# Reading a minibinder's interface with an HNH endonuclease domain protein

The target is an HNH endonuclease domain-containing protein from Segatella copri, possibly a single domain of it.

Target sequence: MRHIKLSTKPVELSEEVQEDLTRIFLDDHNKRVWNQPYIKTALLEMTHHKCAYSEVVLGENSSYMEIDHFCPKSLYPDKVVEWGNLVPCCKTCNIKKGNTDPVKISLINPFIRVSSSLFLKTSWKHPC

Its site combines an N-terminal strand, a patch rich in aromatic residues and loops near the C-terminus. The binder, 64 residues long, meets it with a helix and several strands.

Starting binder: LSWRQMVFARVLYEMMQIKAEELWTPEPLSDNSLRYLFIKDGRNYELIVIRKGDYKYELALFEQ

The two are predicted to dock like this:
């Protein structure tokens, strides 16, 4: 996957809807609150119907789309429907990632020559 | 998952948080380094990620 046009949050995923879906998930972790047609459509369009990890085409040859939580929902339940925390993937990659915290990327010595401070304000120490 | 795939997942996450407009997937510069290009607010940026060890990375960000 060479080029991704990053999409804005779907308009259906308003702040109120995010709060409601998050509350439902906190009350019952078996509820797949991210399983909304408008979320699935937006993620597929953003990645050109490809798994974000392996680039296999989703929805063909029994490679159905799953939604992975970059910040695992077991560790970060408040991010369960956060836009940008939802990643379209194939089942194989979703299983391999599991509940592994992907965010153990630590900065030792971030020398940064930047003309913009915007990127430095992101939490590269721990993104979740 | 390889370290490159995990870094890509992290970079995708970060680009979405800052509402970047576009992201090009990495050009490997070496066995331990990756080059990402992205657009934010109509400006072109280059992000170089250098792996220093297990879960240890150095970042350099340049505006093109």
């Amino acid at each position: 996957m060479r080029h991704i046009k990053l999409s804005t949050k779907p308009v259906e995923l308003s702040e109120e809807v995010q709060e409601d879906l998050t509350r439902i998930f906190l009350d019952d972790h078996n509820k797949r609150v991210w399983n909304q047609p408008y979320i699935k459509t937006a993620l597929l369009e953003m990645t050109h119907h490809k798994c974000a990890y392996s680039e296999v085409v989703l929805g063909e040859n029994s490679s159905y789309m799953e939604i992975d939580h970059f910040c695992p929902k077991s560790l970060y339940p408040d991010k369960v429907v956060e836009w940008g925390n939802l990643v379209p993937c194939c089942k194989t990659c979703n299983i391999k990632k599991g509940n592994t915290d992907p965010v153990k990327i630590s900065l030792i010595n971030p020398f940064i020559r930047v003309s913009s401070s915007l990127f430095l304000k992101t939490s590269w120490k721990h993104p979740c | 998952l390889s370290w490159r795939q995990m870094v890509f997942a992290r970079v995708l996450y970060e680009m979405m948080q800052i509402k970047a407009e576009e992201l090009w997937t990495p050009e490997p510069l070496s066995d331990n380094s990756l080059r990402y290009l992205f657009i934010k607010d109509g400006r072109n940026y280059e992000l170089i990620v250098i792996r220093k060890g297990d879960y240890k990375y150095e970042l350099a960000l340049f505006e093109q």

All structures and binding outcomes here are predicted from modeled interfaces, not measured. Every mutation is in the binder, and each design is made from, and compared with, the best design so far. Mutations carry forward only where stated.

## The helix and its neighboring strand

What is the effect of methionine in place of both Leu1 and Leu47, leucine in place of Ala9 and glycine in place of Lys40?

Prediction: Predicted binding is much weaker, with no reliable pose. Leu1 originally contacts target Tyr53, and Leu47 target Trp124. Ala9 fits against target Tyr53 and Phe70, where leucine may be too bulky.

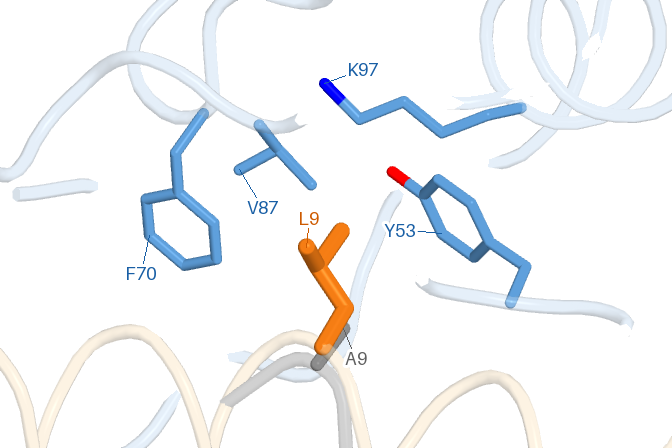
Leucine (orange) in place of Ala9 (gray), with target Tyr53 and Phe70 in blue. Here and below, any dashes link polar atoms that lie close in one sampled model; a bond that most other predictions lack is treated as absent in the text.

What about leucine in place of Glu14 and methionine in place of Glu22?

Prediction: Predicted affinity decreases sharply, and the binder's placement becomes uncertain. Glu14 had rested on target Trp124, while Glu22 hydrogen-bonded to target His3, a role methionine is unlikely to fill.

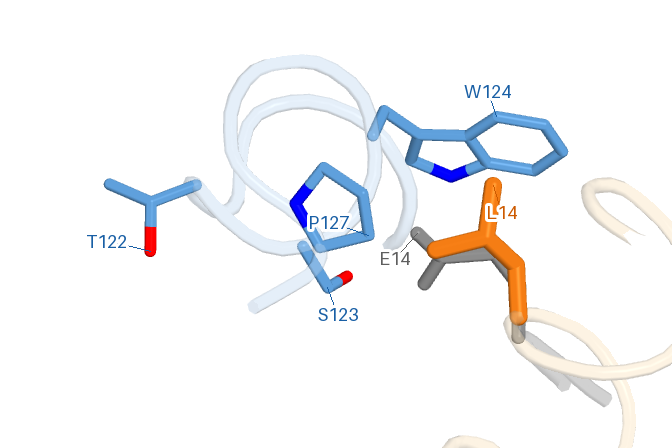
Leucine in place of Glu14, with target Ser123 and Trp124.

How does a design fare with tyrosine in place of both Met16 and Gln17, tryptophan in place of Thr25 and phenylalanine in place of Lys40?

Prediction: It is expected to reduce affinity. The new rings reach target Ile4, Leu118 and Ser123, but position 16 leaves target Met46, and hydrogen bonds to target Met1 and Ser106 disappear. These losses may outweigh the added packing.

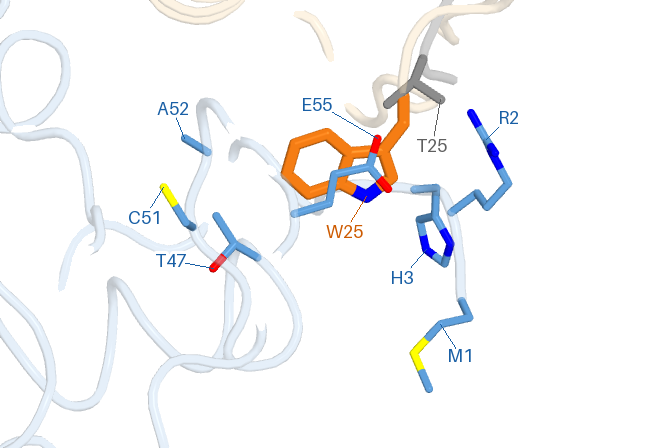
Tryptophan in place of Thr25, with target Arg2, Ala52 and Glu55.

What follows from methionine in place of Phe8 and glutamate in place of Leu23?

Prediction: The pair is computed to be highly unfavorable, leaving no dependable complex. Phe8 had covered target Ile4, and Leu23 paired with that residue's backbone. A charge may be unwelcome in this nonpolar corner.

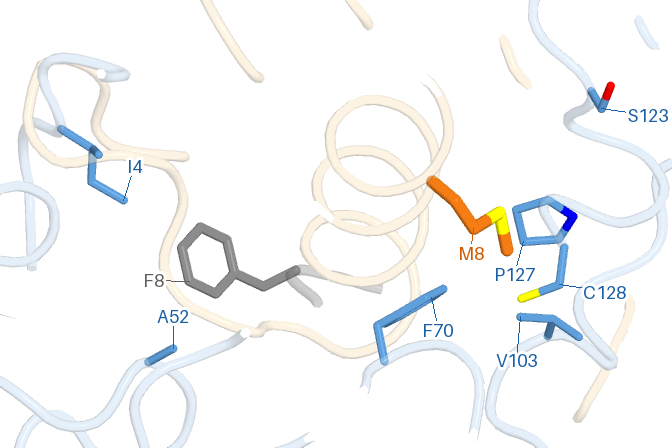
Methionine in place of Phe8, overlaid on the earlier pose, with target Ile4 and Ala52.

What do isoleucine in place of Leu1 and asparagine in place of Met15 do?

Prediction: Predicted binding is greatly reduced, and no clear pose emerges. The original contacts, Leu1 against target Tyr53 and Met15 grazing target Leu6, hardly explain so large a drop.

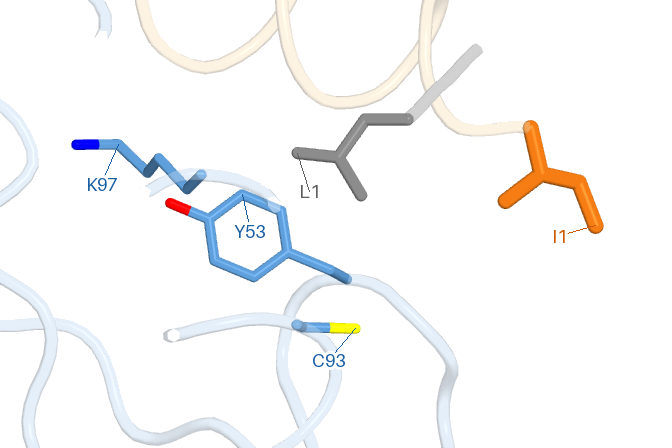
Isoleucine in place of Leu1, overlaid on the earlier pose, with target Tyr53 and Lys97.

## The helix and the target's loops

What happens with aspartate in place of Arg10, serine in place of Glu21, glutamine in place of Tyr55 and phenylalanine in place of Tyr57?

Prediction: Predicted affinity decreases steeply, with no trustworthy pose. Arg10 had hydrogen-bonded to the backbone of target Ile105 and Trp124, which short, negative aspartate probably cannot mimic. The other three had bonded through their own backbones.

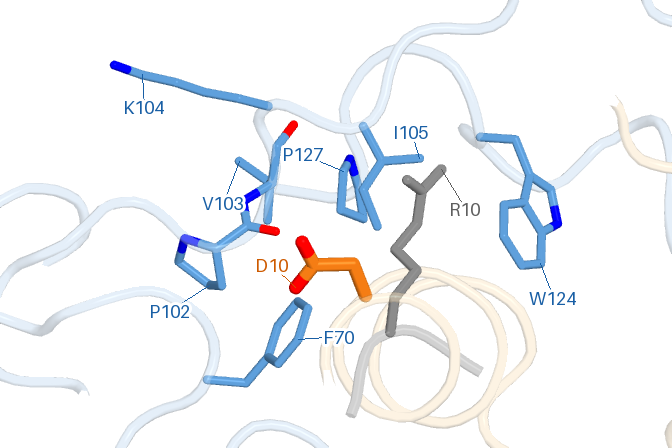
Aspartate in place of Arg10, overlaid on the earlier pose, with target Ile105 and Trp124.

And with methionine in place of Gln17, aspartate in place of Ala20 and valine in place of Leu47?

Prediction: These mutations are expected to reduce affinity greatly, and the pose is unresolved. Valine may fall short of target Trp124, which Leu47 contacts, and aspartate may bring charge near target Leu6.

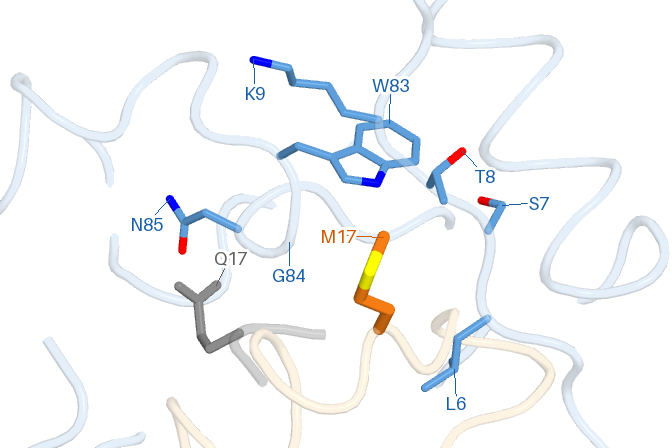
Methionine in place of Gln17, overlaid on the earlier pose, with target Trp83 and Asn85.

What comes of isoleucine in place of Phe8, tyrosine in place of Gln17 and aspartate in place of Tyr55?

Prediction: Predicted binding is weaker. Tyr17 gains target Ser123, but position 8 loses target Met1 and Ile4. Asp55 keeps the backbone bond to target Ser106 while giving up packing against target Lys104. Lost aromatic contact is a plausible cost.

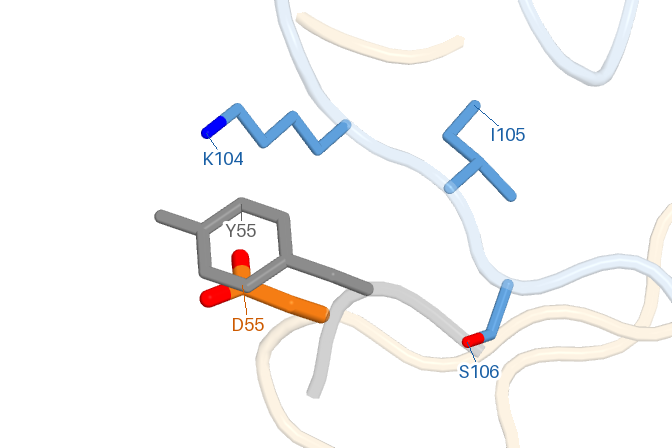
Aspartate in place of Tyr55, with target Lys104 and Ser106.

How do leucine in place of Arg10 and methionine in place of Glu22 compare?

Prediction: Together they are computed to be strongly unfavorable. Leu10 still contacts target Phe70 and Ile105 but lacks arginine's hydrogen bonds. Met22 takes over Leu23's pairing with target Ile4, and flanking bonds vanish, suggesting a slipped strand.

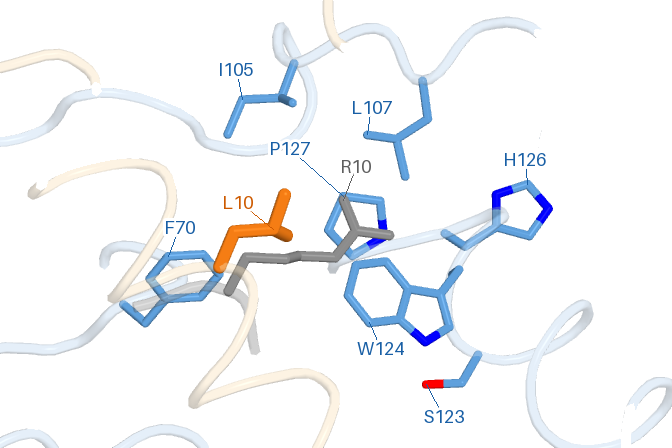
Leucine in place of Arg10, with target Phe70, Ile105 and Pro127.

What results from tryptophan in place of Glu14, phenylalanine in place of both Leu23 and Tyr45, and aspartate in place of Glu63?

Prediction: Predicted affinity decreases. Trp14 adds contact with target Leu120 and Ser123, and Phe23 with target Ile4 and Leu6. However, Leu47 leaves target Trp124 and Thr25 loses its bond to target Met1, so the rings may displace useful contacts.

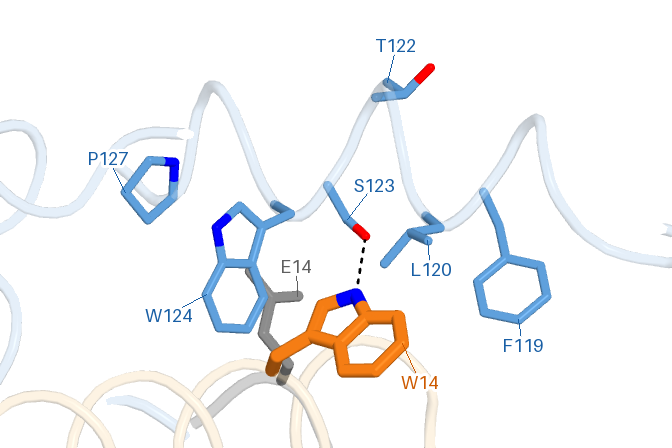
Tryptophan in place of Glu14, with target Leu120, Ser123 and Trp124.

## The binder's fourth strand and helix

What about tyrosine in place of Met16, threonine in place of Tyr55 and valine in place of Lys56?

Prediction: Predicted binding is far weaker, without a convincing pose. A rigid ring may fit target Met46 and Trp83 less well than flexible methionine, and threonine offers target Lys104 less surface.

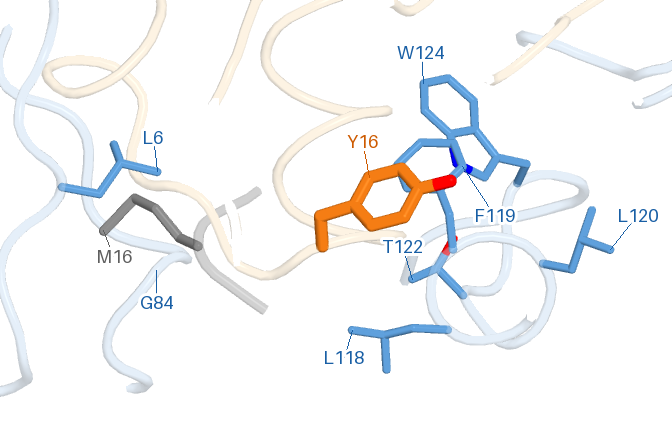
Tyrosine in place of Met16, overlaid on the earlier pose, with target Leu6 and Gly84.

What follows from arginine in place of Glu14, tryptophan in place of Tyr57, proline in place of Glu58 and isoleucine in place of Leu61?

Prediction: The design is expected to reduce affinity severely, and its placement is uncertain. Proline constrains the backbone and could distort the strand beside Tyr57's pairing with target Ser106, though its effect is not isolated.

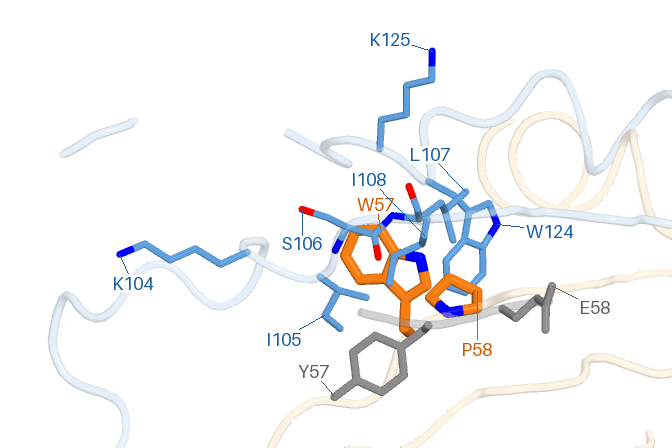
Tryptophan in place of Tyr57 and proline in place of Glu58, overlaid on the earlier pose, with target Ile105 and Ser106.

What do leucine in place of Phe8, asparagine in place of Pro26 and histidine in place of Tyr57 do?

Prediction: Predicted binding is sharply reduced, with no reliable pose. Smaller, more polar histidine may cover target Ile105 less well than Tyr57. Pro26 had no consistent target contact.

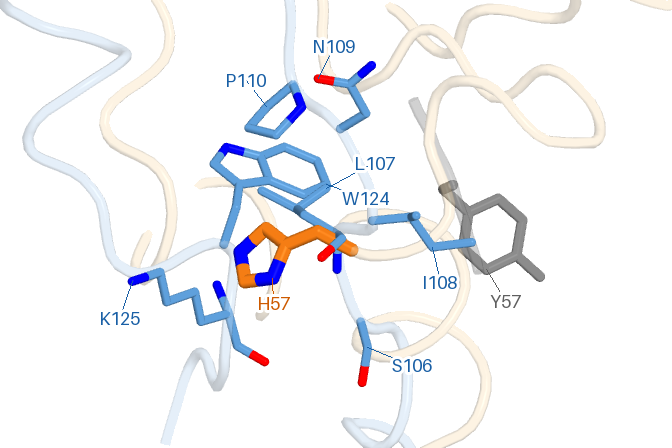
Histidine in place of Tyr57, overlaid on the earlier pose, with target Ser106 and Leu107.

How about valine in place of Gln5, aspartate in place of both Ala9 and Trp24, and tryptophan in place of Leu59?

Prediction: The combination is computed to be very unfavorable and yields no clear complex. Valine cannot reproduce Gln5's hydrogen bond to target Tyr53, Asp9 risks burying a charge, and Trp59 may crowd target Leu107 and Trp124.

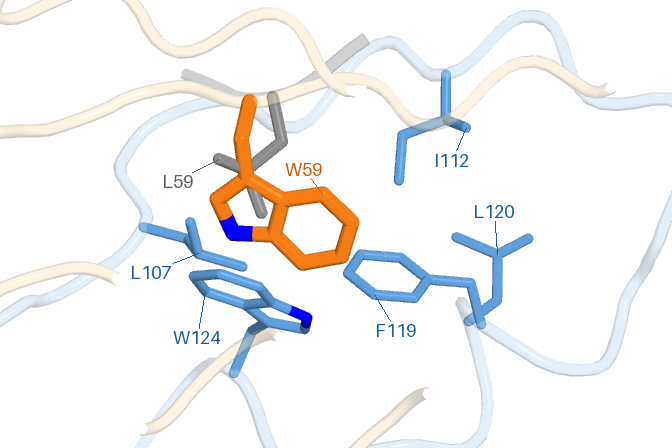
Tryptophan in place of Leu59, overlaid on the earlier pose, with target Leu107 and Trp124.

What happens with asparagine in place of Arg10, aspartate in place of Tyr55, isoleucine in place of Leu59 and tyrosine in place of Phe62?

Prediction: Predicted binding is improved, and all four mutations carry forward. Asn10 stays against target Phe70 and Ile105, trading arginine's hydrogen bonds for one to the backbone of target Val103. Ile59 adds target Ile105 to leucine's contacts. Either may offset Asp55's looser hold on the target, while Tyr62 shifts from target Arg113 to Phe111.

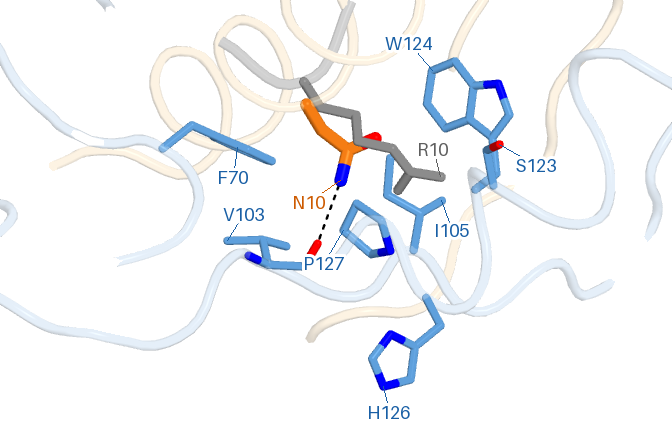
Asparagine in place of Arg10, with target Phe70, Val103 and Ile105.

## Along the helix face

What results from valine in place of Leu1 and leucine in place of both Met16 and Ile59?

Prediction: Predicted affinity decreases greatly, leaving the pose unresolved. Leu1 had reached target Tyr53, Cys93, Lys96 and Lys97, perhaps too far for valine. Branched leucine may fit Met16's niche poorly, and reverting position 59 may sacrifice contact with target Ile105.

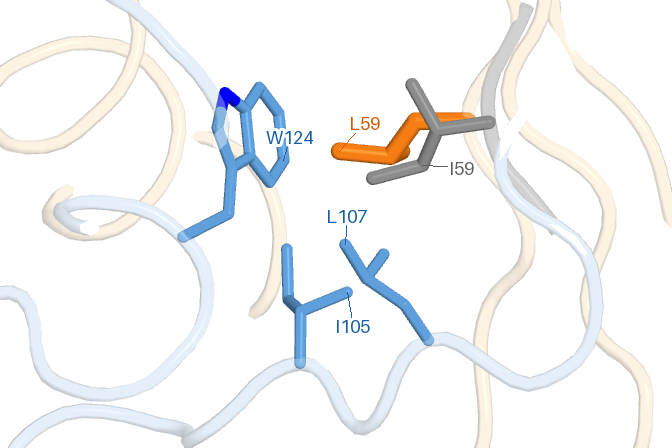
Leucine in place of Ile59, overlaid on the earlier pose, with target Ile105, Leu107 and Trp124.

What is the effect of methionine in place of Leu1 and arginine in place of Met16?

Prediction: The pair is expected to enhance affinity, giving a new best design so far. Arg16 retains packing against target Leu6 and Met46 and adds hydrogen bonds to the backbone of target Trp83, Gly84 and Leu86. Its long stem and polar tip appear to suit this niche. Binder Met1 keeps contact with target Tyr53 and Lys97.

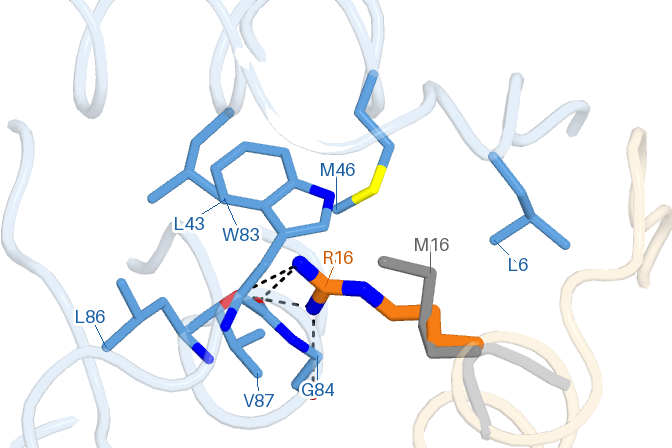
Arginine in place of Met16, with target Met46, Trp83, Gly84 and Leu86.

How do isoleucine in place of Leu12 and valine in place of Ala20 fare?

Prediction: Predicted binding is much weaker. Ile12 loses faint contacts with target Ile4 and Val87, Val20 settles against target Leu6, and Tyr13 loses a hydrogen bond to target Glu82. These modest shifts do not fully explain the drop.

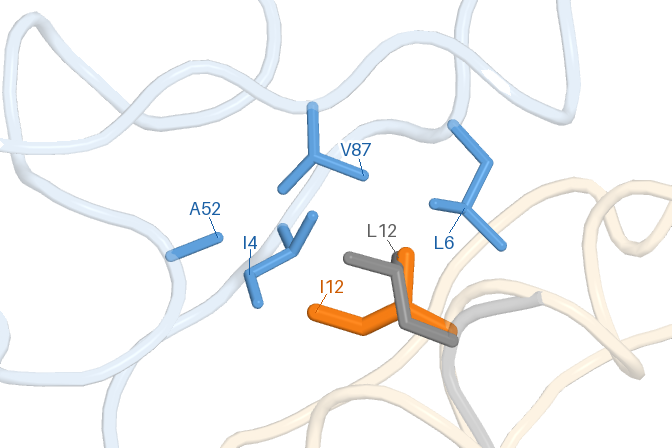
Isoleucine in place of Leu12, with target Ile4, Leu6, Ala52 and Val87.

What comes of aspartate in place of Met6, leucine in place of Phe8 and lysine in place of Pro26?

Prediction: Predicted affinity increases, and all three mutations are kept. Asp6 remains against target Val103, Leu8 only brushes target Ile4 and Ala52, and Lys26 rests on target Met1. New hydrogen bonds from Tyr13 to target Lys79 and from Glu21 to target Ser7 suggest a favorable resettling.

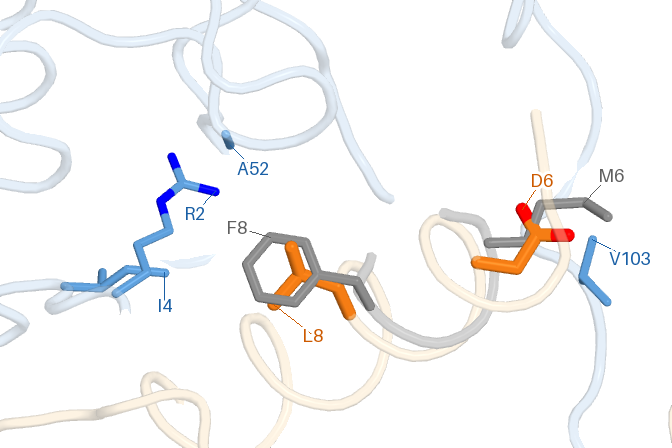
Leucine in place of Phe8 and aspartate in place of Met6, with target Ile4, Ala52 and Val103.

## What this target wants

That design is the best overall, with far stronger predicted binding than the start.

Final binder: MSWRQDVLANVLYEMRQIKAEELWTKEPLSDNSLRYLFIKDGRNYELIVIRKGDDKYEIALYEQ

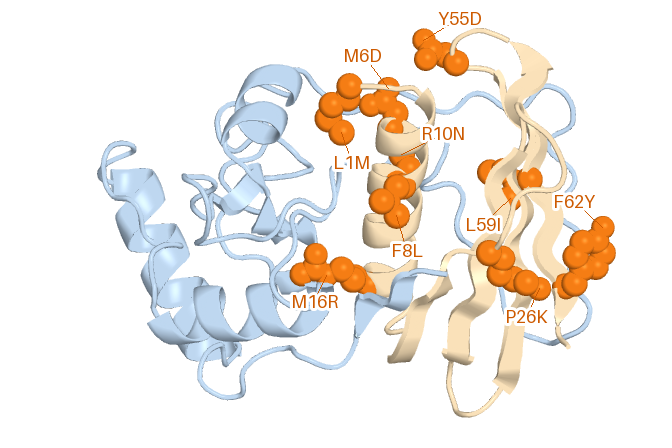
The final complex, with the target pale blue, the binder pale orange and side chains that differ from the start as orange spheres.

The predictions favor a helix that combines packing with hydrogen bonds. Small Ala9 fits target Tyr53 and Phe70, neutral Asn10 lies against target Ile105, and aromatic Tyr13 covers target Phe70 while bonding to target Lys79 and Glu82. Long Arg16 reaches the backbone of target Trp83 and Leu86.

They also favor backbone pairing on both flanks: binder positions 21, 23 and 25 with the target's N-terminal segment, and 55 and 57 with target Ser106. Hydrophobic surfaces support it, with Leu23 on target Ile4, Tyr57 on target Ile105 and Ile59 on target Leu107 and Trp124.

The predictions discourage bulk or charge at binder position 9, aspartate or leucine at 10, tyrosine at 16, methionine at 22, proline at 58, and large rings that cost hydrogen bonds. These preferences are inferred from grouped mutations: binder Met1, Leu8 and Asp55 each appear in designs predicted to bind more strongly and in others predicted to bind more weakly, so each must be judged alongside the mutations that accompany it.